# A nanobody against a phage dihydrofolate reductase

A tryptophan, set just after a proline in a loop, is the landmark of this site on dihydrofolate reductase from an unclassified Caudoviricetes phage. The binder is a nanobody, numbered sequentially along its chain rather than by an antibody scheme. All structures and binding outcomes here are computed predictions, not measurements.

Target: MRLVVAVSRNDVIGTELNGRHIIPWSLPSDMTRFARLTNGHTMICGRRTYESLPSSFDLGNRDIIVMTRQGRMKSSDPRIRYANSRTDVMEMIQGEEDRTAVIGGSEVYAQFVDDCDEVCITFVQVEVEYGTAYFPSKFLKSNGWTPMLTHIERHVDDEYDTVFQHYKRSS

Starting binder: QVQLQESGGGLVQAGGSLRLSCVASGRTDDIRFMVWFRQAPGKERKFVAAISGDGTMYAESVKGRFTISRDNAKNTVHLQMNSLKPEDTAVYYCHSGGKFFSPHYWGKGTQVTVSS

Predicted structure:
């Protein structure tokens, strides 16, 4: 499985306020990379992360599994499925793990990180003082993770500069 | 596109009060989150307060003194600043956004000066 995440210098991925997951940056370059990294994949995310996607977001050739306590929900779009546990998700994606991407939030990352053999991480060059949701990135310096690629991005429309890293491990 | 306009800054004595306003105009449908930041001369921008729906957050340095609120018009956010200290002297910026892959917007700022 592939894990896709953007973090601040202090490992913040977002702010949870009034039941909503809030993204503390605007990064068009990271949006383009996210689209490339998730193309043809089944995405796994929490309900609050799903609800933070813009209403105009087009899944395209992607599926999404939304983790919620109400995993019995149904959608009229067959690309959208619901699950209430890691076990349910692992059964749903059996034999397709190499085309599955974990996209957050913090609880979903924590549940699936040990099932991932790739971490695609964007380090956003800001400290976010009002963060409440985290991805502790320091484990990538150990535990058999190898940095395969580093890319520094300065994009005119990005709020902050970014450093992208692609990590792999043997599963 | 969204435009943000701050107002209500000025000069005030220590212990005094000011009320800042941030008016959002344009296509405000994508605004999920409004944040006040401040920047003292030669310092980094720092978080002050945030509001989303009825939920609020405050920096520790302003808790109990500052109150963020939203008008019924929903396009205006206020920062009530009480018991002002010289260390509150800064340019105060309004900021909005909050959805994945959506634009964020910044106001031009309003100066607050607290004299001892």
């Amino acid at each position: 499985m592939r894990l896709v995440v953007a973090v601040s210098r202090n490992d913040v991925i977002g702010t949870e306020l009034n039941g909503r997951h809030i993204i503390p940056w605007s990064l068009p370059s990271d949006m383009t990379r996210f689209a490339r990294l998730t193309n043809g994949h089944t995405m796994i995310c929490g309900r609050r992360t799903y609800e933070s996607l813009p209403s105009s977001f087009d899944l395209g050739n992607r599926d999404i599994i939304v983790m919620t306590r109400q995993g019995r929900m149904k959608s009229s779009d067959p690309r959208i499925r619901y699950a209430n546990s890691r076990t349910d998700v692992m059964e749903m994606i059996q034999g397709e793990e190499d085309r599955t991407a974990v996209i957050g939030g913090s609880e979903v990352y924590a549940q699936f990180v040990d099932d991932c053999d790739e971490v695609c991480i964007t380090f956003v060059q800001v400290e976010v003082e009002y963060g409440t949701a985290y991805f502790p990135s320091k484990f990538l310096k150990s535990n058999g993770w190898t940095p395969m690629l580093t890319h520094i991005e300065r994009h005119v429309d990005d709020e902050y500069d970014t450093v992208f890293q692609h990590y792999k491990r043997s599963s | 596109q969204v435009q943000l306009q701050e107002s209500g800054g000025g000069l005030v004595q220590a212990g005094g009060s000011l009320r800042l306003s941030c008016v959002a105009s344009g296509r405000t449908d994508d605004i999920r989150f409004m944040v006040w930041f401040r920047q003292a001369p030669g310092k980094e921008r720092k978080f002050v307060a945030a509001i989303s729906g009825d939920g609020t957050m405050y920096a520790e340095s302003v808790k109990g003194r500052f109150t963020i609120s939203r008008d019924n018009a929903k396009n205006t956010v206020h920062l009530q600043m009480n018991s002002l200290k010289p260390e509150d002297t800064a340019v105060y910026y309004c900021h909005s956004g909050g959805k994945f892959f959506s634009p964020h917007y910044w106001g031009k700022g309003t100066q607050v000066t607290v004299s001892s």

The binder's CDR3 begins against the target's Ile23 to Ser26, Met31, Phe34 and Ser52 to Pro54. CDR1 and CDR2 face the target's Leu17, Arg20 and Ile22, and framework residues meet its Tyr130 and Glu159. Each step makes replacements in the working design, the best so far, and is compared with it.

Step 1. Introduced into the binder, G55N, G98V and F100G give a predicted affinity that is severely compromised. No reliable pose emerges. Gly55 lay near the target's Leu17, Gly98 formed a backbone hydrogen bond with Ile23, and Phe100 rested against the target's Ile23, Ser52 and Leu53. Losing that ring or crowding either glycine site could be responsible, and none of the replacements is kept.

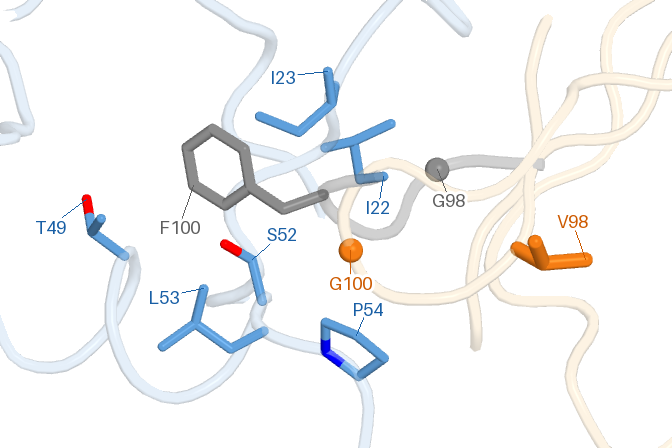
F100G and G98V, overlaid on the earlier pose near the target's Ile23, Ser52 and Leu53, with old side chains gray, new ones orange and target residues blue. The close-ups each come from a single predicted structure, whose polar contacts are dashed; only those that persist from model to model count as bonds in the text.

Step 2. Assuming the binder acquires K99I, the complex is predicted to be about as stable as before. Isoleucine leans on the target's Pro54 as lysine did, suggesting that this CDR3 contact needs no positive charge. Lys99 stays.

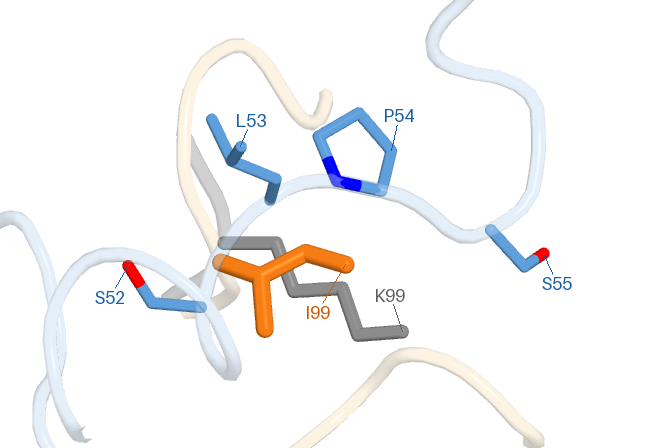
K99I beside the target's Leu53 and Pro54.

Step 3. Once K99R is made, the binder is expected to grip the target about as tightly as the working design does. Arginine trades the packing against Pro54 for a hydrogen bond to the target's Leu53 backbone. The exchange appears even, and lysine is retained.

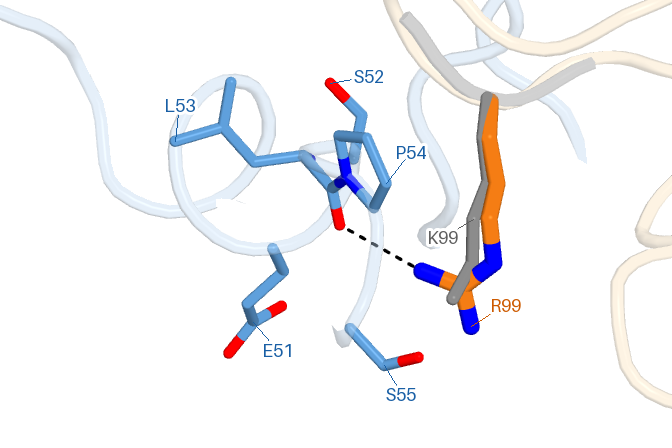
K99R with the target's Leu53, Pro54 and Ser55.

Step 4. Together, D54L, F101Y and H104L give a modelled affinity that is far lower. The variant cannot be placed with confidence and is dropped. Asp54 only grazed the target's Asn18, while Phe101 lay against Met31 and Phe34. His104 hydrogen-bonded to the target's Glu159 and the backbone of Ile23 and Trp25. A leucine side chain cannot make those bonds, a plausible but unisolated cause.

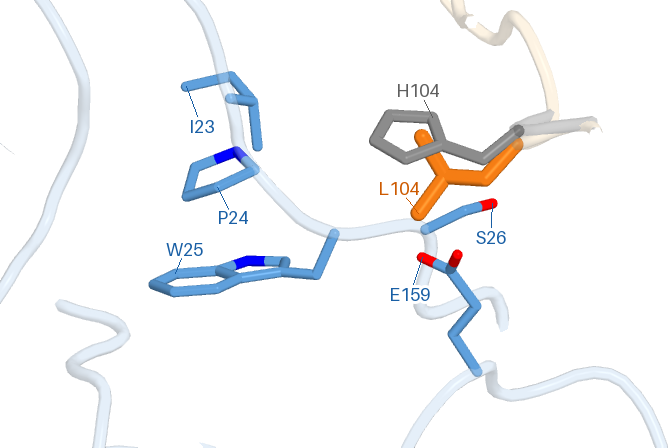
H104L, overlaid on the earlier pose, with the target's Ile23 to Ser26 and Glu159.

Step 5. If the binder takes on A50F, D54Y and G98F, the computed complex is much less stable. Ala50 and Asp54 only skirted the target's Leu17 and Asn18, and Gly98 sat backbone to backbone with Ile23. The aromatic rings may not fit, though there is no trustworthy pose to show it. The working design stands.

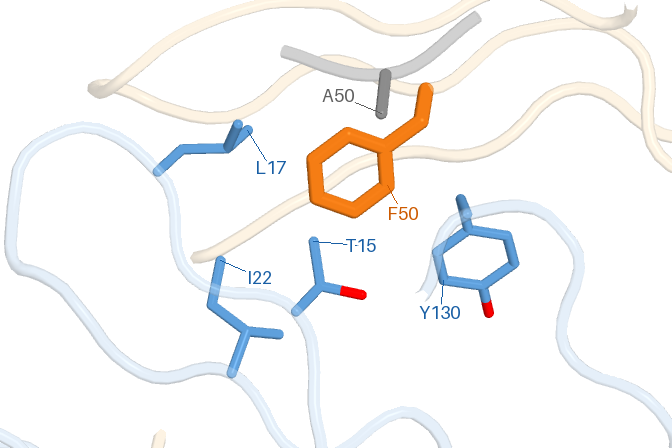
A50F among the target's Thr15, Leu17, Ile22 and Tyr130.

Step 6. With F33I, G53A and F101L, the binder is predicted to hold the target far more loosely. Phe33 covered the target's Ile22, Phe101 met Met31 and Phe34, and Gly53 lay at the edge of Asn18. Smaller side chains may underfill the hydrophobic patches, or alanine may strain CDR2. The pose is too uncertain to decide, and the variant is discarded.

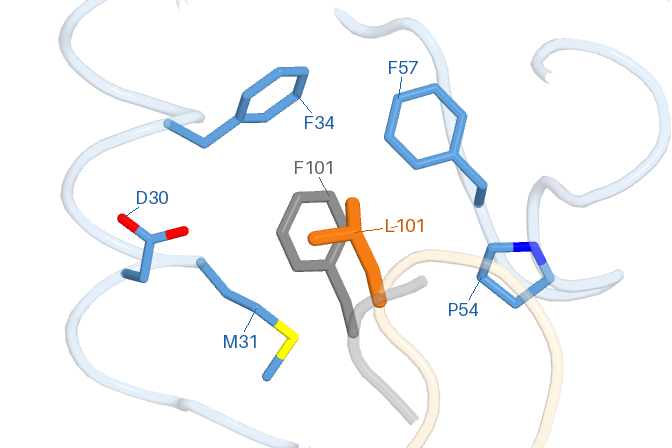
F101L facing the target's Met31 and Phe34.

Step 7. Introducing R32K, G53N and D54F leaves the predicted affinity greatly reduced. Arg32 hydrogen-bonded to the target's Glu51 backbone but lay against the like-charged Arg20. Lysine keeps that charge, while the other replacements add bulk to CDR2 near the target's Asn18. No credible pose remains to explain the loss, and nothing is carried forward.

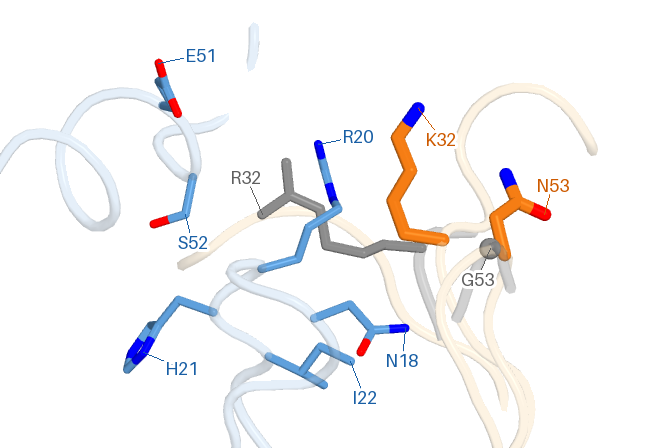
R32K and G53N near the target's Asn18, Arg20 and Glu51.

Step 8. Should the binder acquire G55M, the complex is expected to be far less stable. This replacement alone abolishes a dependable pose, although Gly55 only brushed the target's Leu17 and Asn18. CDR2 may need the backbone angles that glycine allows, or lack room for a side chain. Gly55 stays.

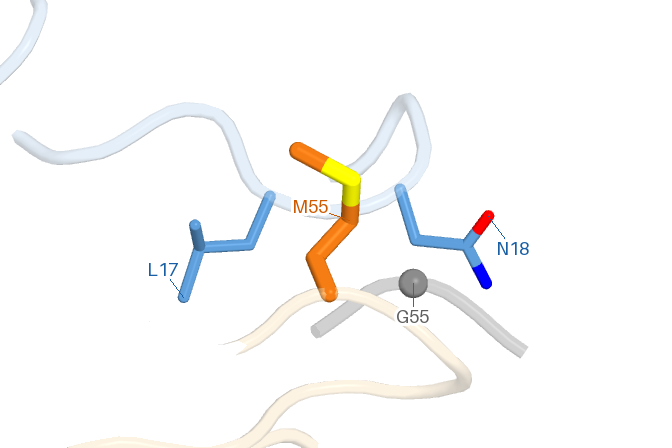
G55M next to the target's Leu17 and Asn18.

Step 9. Once R32P is made, the binder is predicted to grip more tightly than the working design. Proline still touches the target's Arg20 but gives up the bond to Glu51. The binder's Phe33 now reaches Thr15, and its Phe100 reaches Phe34. Relief of repulsion between the arginines probably outweighs the lost bond, and R32P enters the working design.

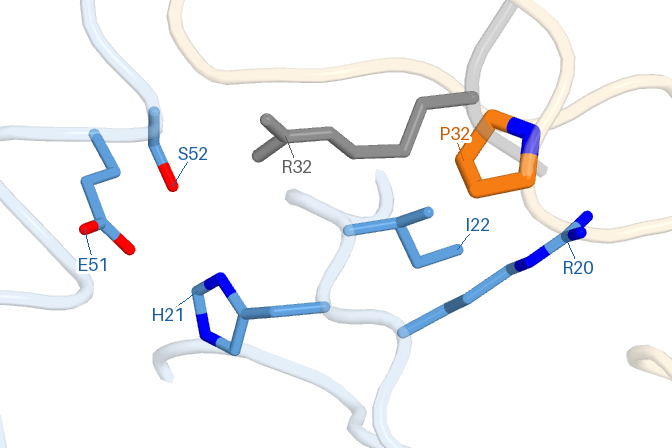
R32P with the target's Arg20 and Glu51.

Step 10. In combination, S52A, F100M and F101W give a computed affinity that is improved. The binder's Ala52 loses serine's hydrogen bond to the Leu17 backbone, keeps its other contacts and adds Arg20. Met100 preserves the packing and backbone bond around the target's Ser52 but lets go of Phe34. Trp101 keeps Met31 and Phe34, extends to Leu53, Pro54 and Phe57, and hydrogen-bonds to Asp30. An indole suits a hydrophobic pocket with an acid at its edge, although its share of the gain is not isolated. All three are kept.

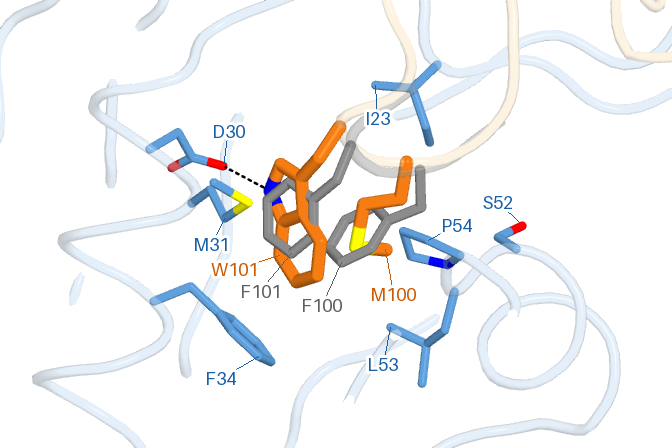
F100M and F101W among the target's Asp30, Met31, Phe34 and Leu53.

Step 11. Assuming the binder acquires P32L and A50N, the modelled complex is about as stable as before. Leu32 draws away from the target's Arg20, while Asn50 settles against Leu17. The binder's Lys99 gains packing with Leu53 and Pro54, but Gly98 loses its bond to Ile23, and contacts with Thr15 and Arg20 lapse. These shifts may cancel, and neither replacement is adopted here.

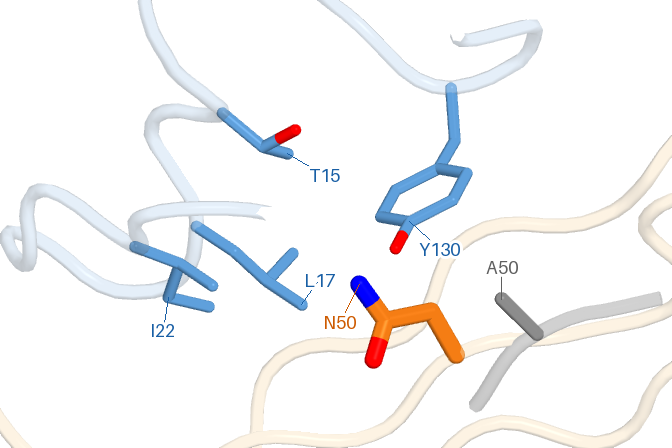
A50N near the target's Thr15, Leu17 and Tyr130.

Step 12. After F33Y and G53S, the binder's predicted grip is much looser. Phe33 spanned the target's Thr15, Ile22 and Tyr130, whereas tyrosine keeps only Ile22. Ser53 no longer grazes Asn18, and the binder's neighboring Ala52 loses its backbone bond to that residue. Either the tyrosine hydroxyl or a distorted CDR2 could be the cause, and both replacements are dropped.

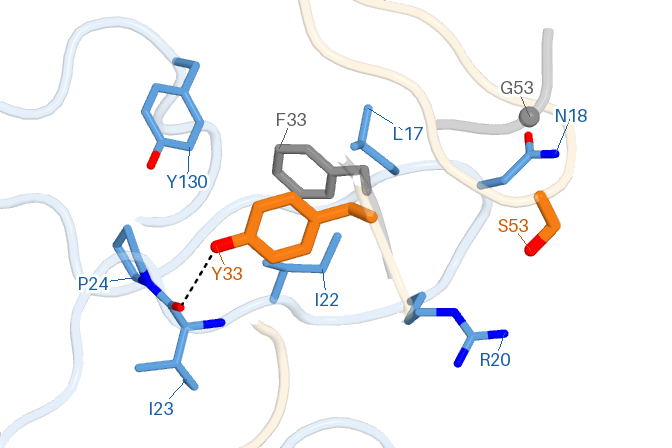
F33Y and G53S with the target's Asn18, Arg20, Ile22 and Tyr130.

Step 13. Introduced together, P32L and S102N raise the predicted affinity. Leu32 again only skims the target's Arg20, and Asn102 keeps serine's backbone bond to Ser26. The binder's Lys99 gains Leu53 and Pro54, Met57 moves from Leu17 to Thr15, and Phe33 and Ala52 lose Thr15 and Arg20, respectively. Much of this also occurs in step 11, so the contacts do not explain the gain. Both replacements join the working design.

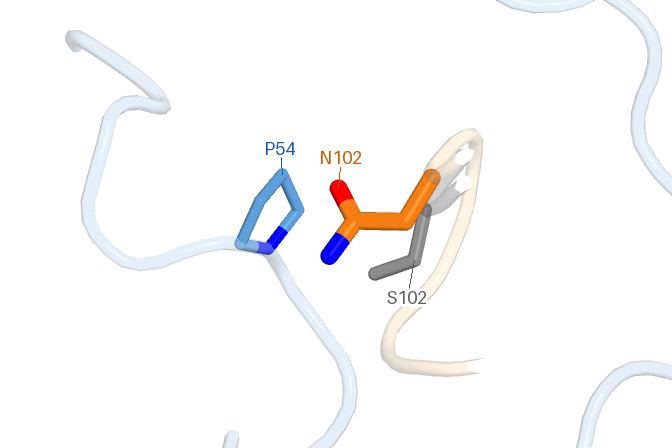
S102N near the target's Pro54.

Step 14. If the binder takes on N102E, the complex is expected to remain about as stable. Glutamate adds a contact with the target's Pro54 and keeps the bond to Ser26. That bond uses the binder's backbone, which may explain the tolerance. Asn102 stays.

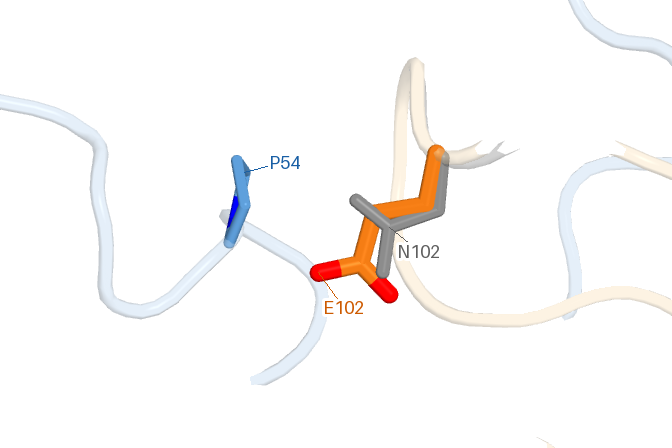
N102E beside the target's Pro54.

Step 15. Once A52F and G55I are made, the binder is predicted to grip far more loosely. Phe52 reaches the target's Thr15 and Tyr130 as well as Leu17, but forfeits the backbone bond to Asn18. The binder's Phe37 and Met57 lose Tyr130 and Thr15, respectively, as though displaced by the ring. Ile55 scarcely meets Leu17, and step 8 suggests that losing this glycine could suffice. Neither is kept.

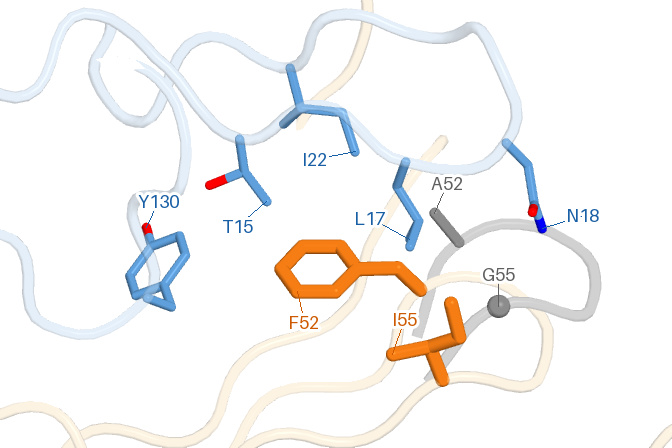
A52F and G55I with the target's Thr15, Leu17, Asn18 and Tyr130.

Step 16. Placed in the binder, F33Y and K99E give a modelled affinity that is compromised. Tyr33 stays on the target's Ile22 and adds a hydrogen bond to the Ile23 backbone. Glu99 bonds to Ser55 and keeps Pro54 but gives up the target's Ser52 and Leu53, while the binder's His104 loses its bond to Trp25. The new polar contacts apparently fail to repay the losses, and the working design is unchanged.

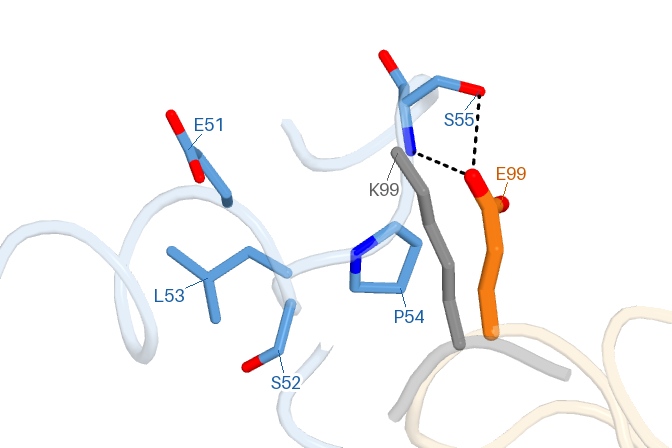
K99E alongside the target's Ser52 to Ser55.

The best design overall comes from step 13 and carries R32L, S52A, F100M, F101W and S102N. It has a confidently modelled interface and is predicted to bind far better than the starting binder.

Final binder: QVQLQESGGGLVQAGGSLRLSCVASGRTDDILFMVWFRQAPGKERKFVAAIAGDGTMYAESVKGRFTISRDNAKNTVHLQMNSLKPEDTAVYYCHSGGKMWNPHYWGKGTQVTVSS

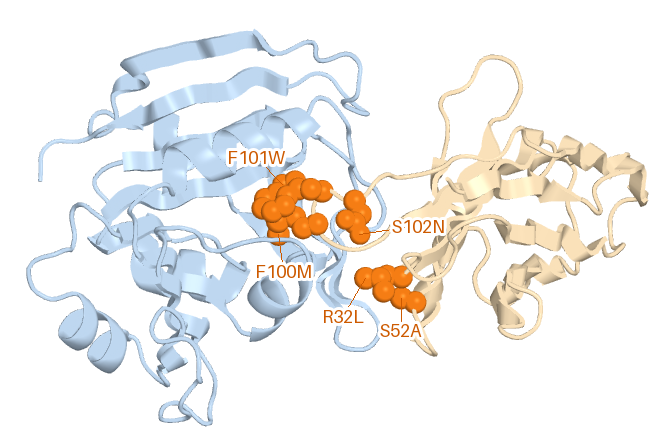
The final complex, with the target pale blue, the binder pale orange and side chains that differ from the start as orange spheres.

The predictions favor an interface carried by CDR3. They place a large aromatic, here Trp101, among the target's Met31, Phe34 and Phe57, with a hydrogen bond to Asp30. Beside it they favor a hydrophobic residue at binder position 100, against Ile23 and Leu53, and retain His104 for its bonds to the target's Trp25 loop and Glu159. Binder positions 99 and 102 tolerate some variety.

Elsewhere, the predictions favor an uncharged residue at binder position 32, near the target's Arg20, along with Phe33 over Ile22 and a small residue at 52 beside Leu17. The framework's Phe37 and Phe47 against Tyr130, and Trp106 at Glu159, persist but are never varied. The clearest change to avoid is replacing the binder's Gly55. Replacing its Gly53, Asp54 or Gly98, or putting tyrosine at 33, also accompanies weaker predicted binding, though only ever alongside other changes.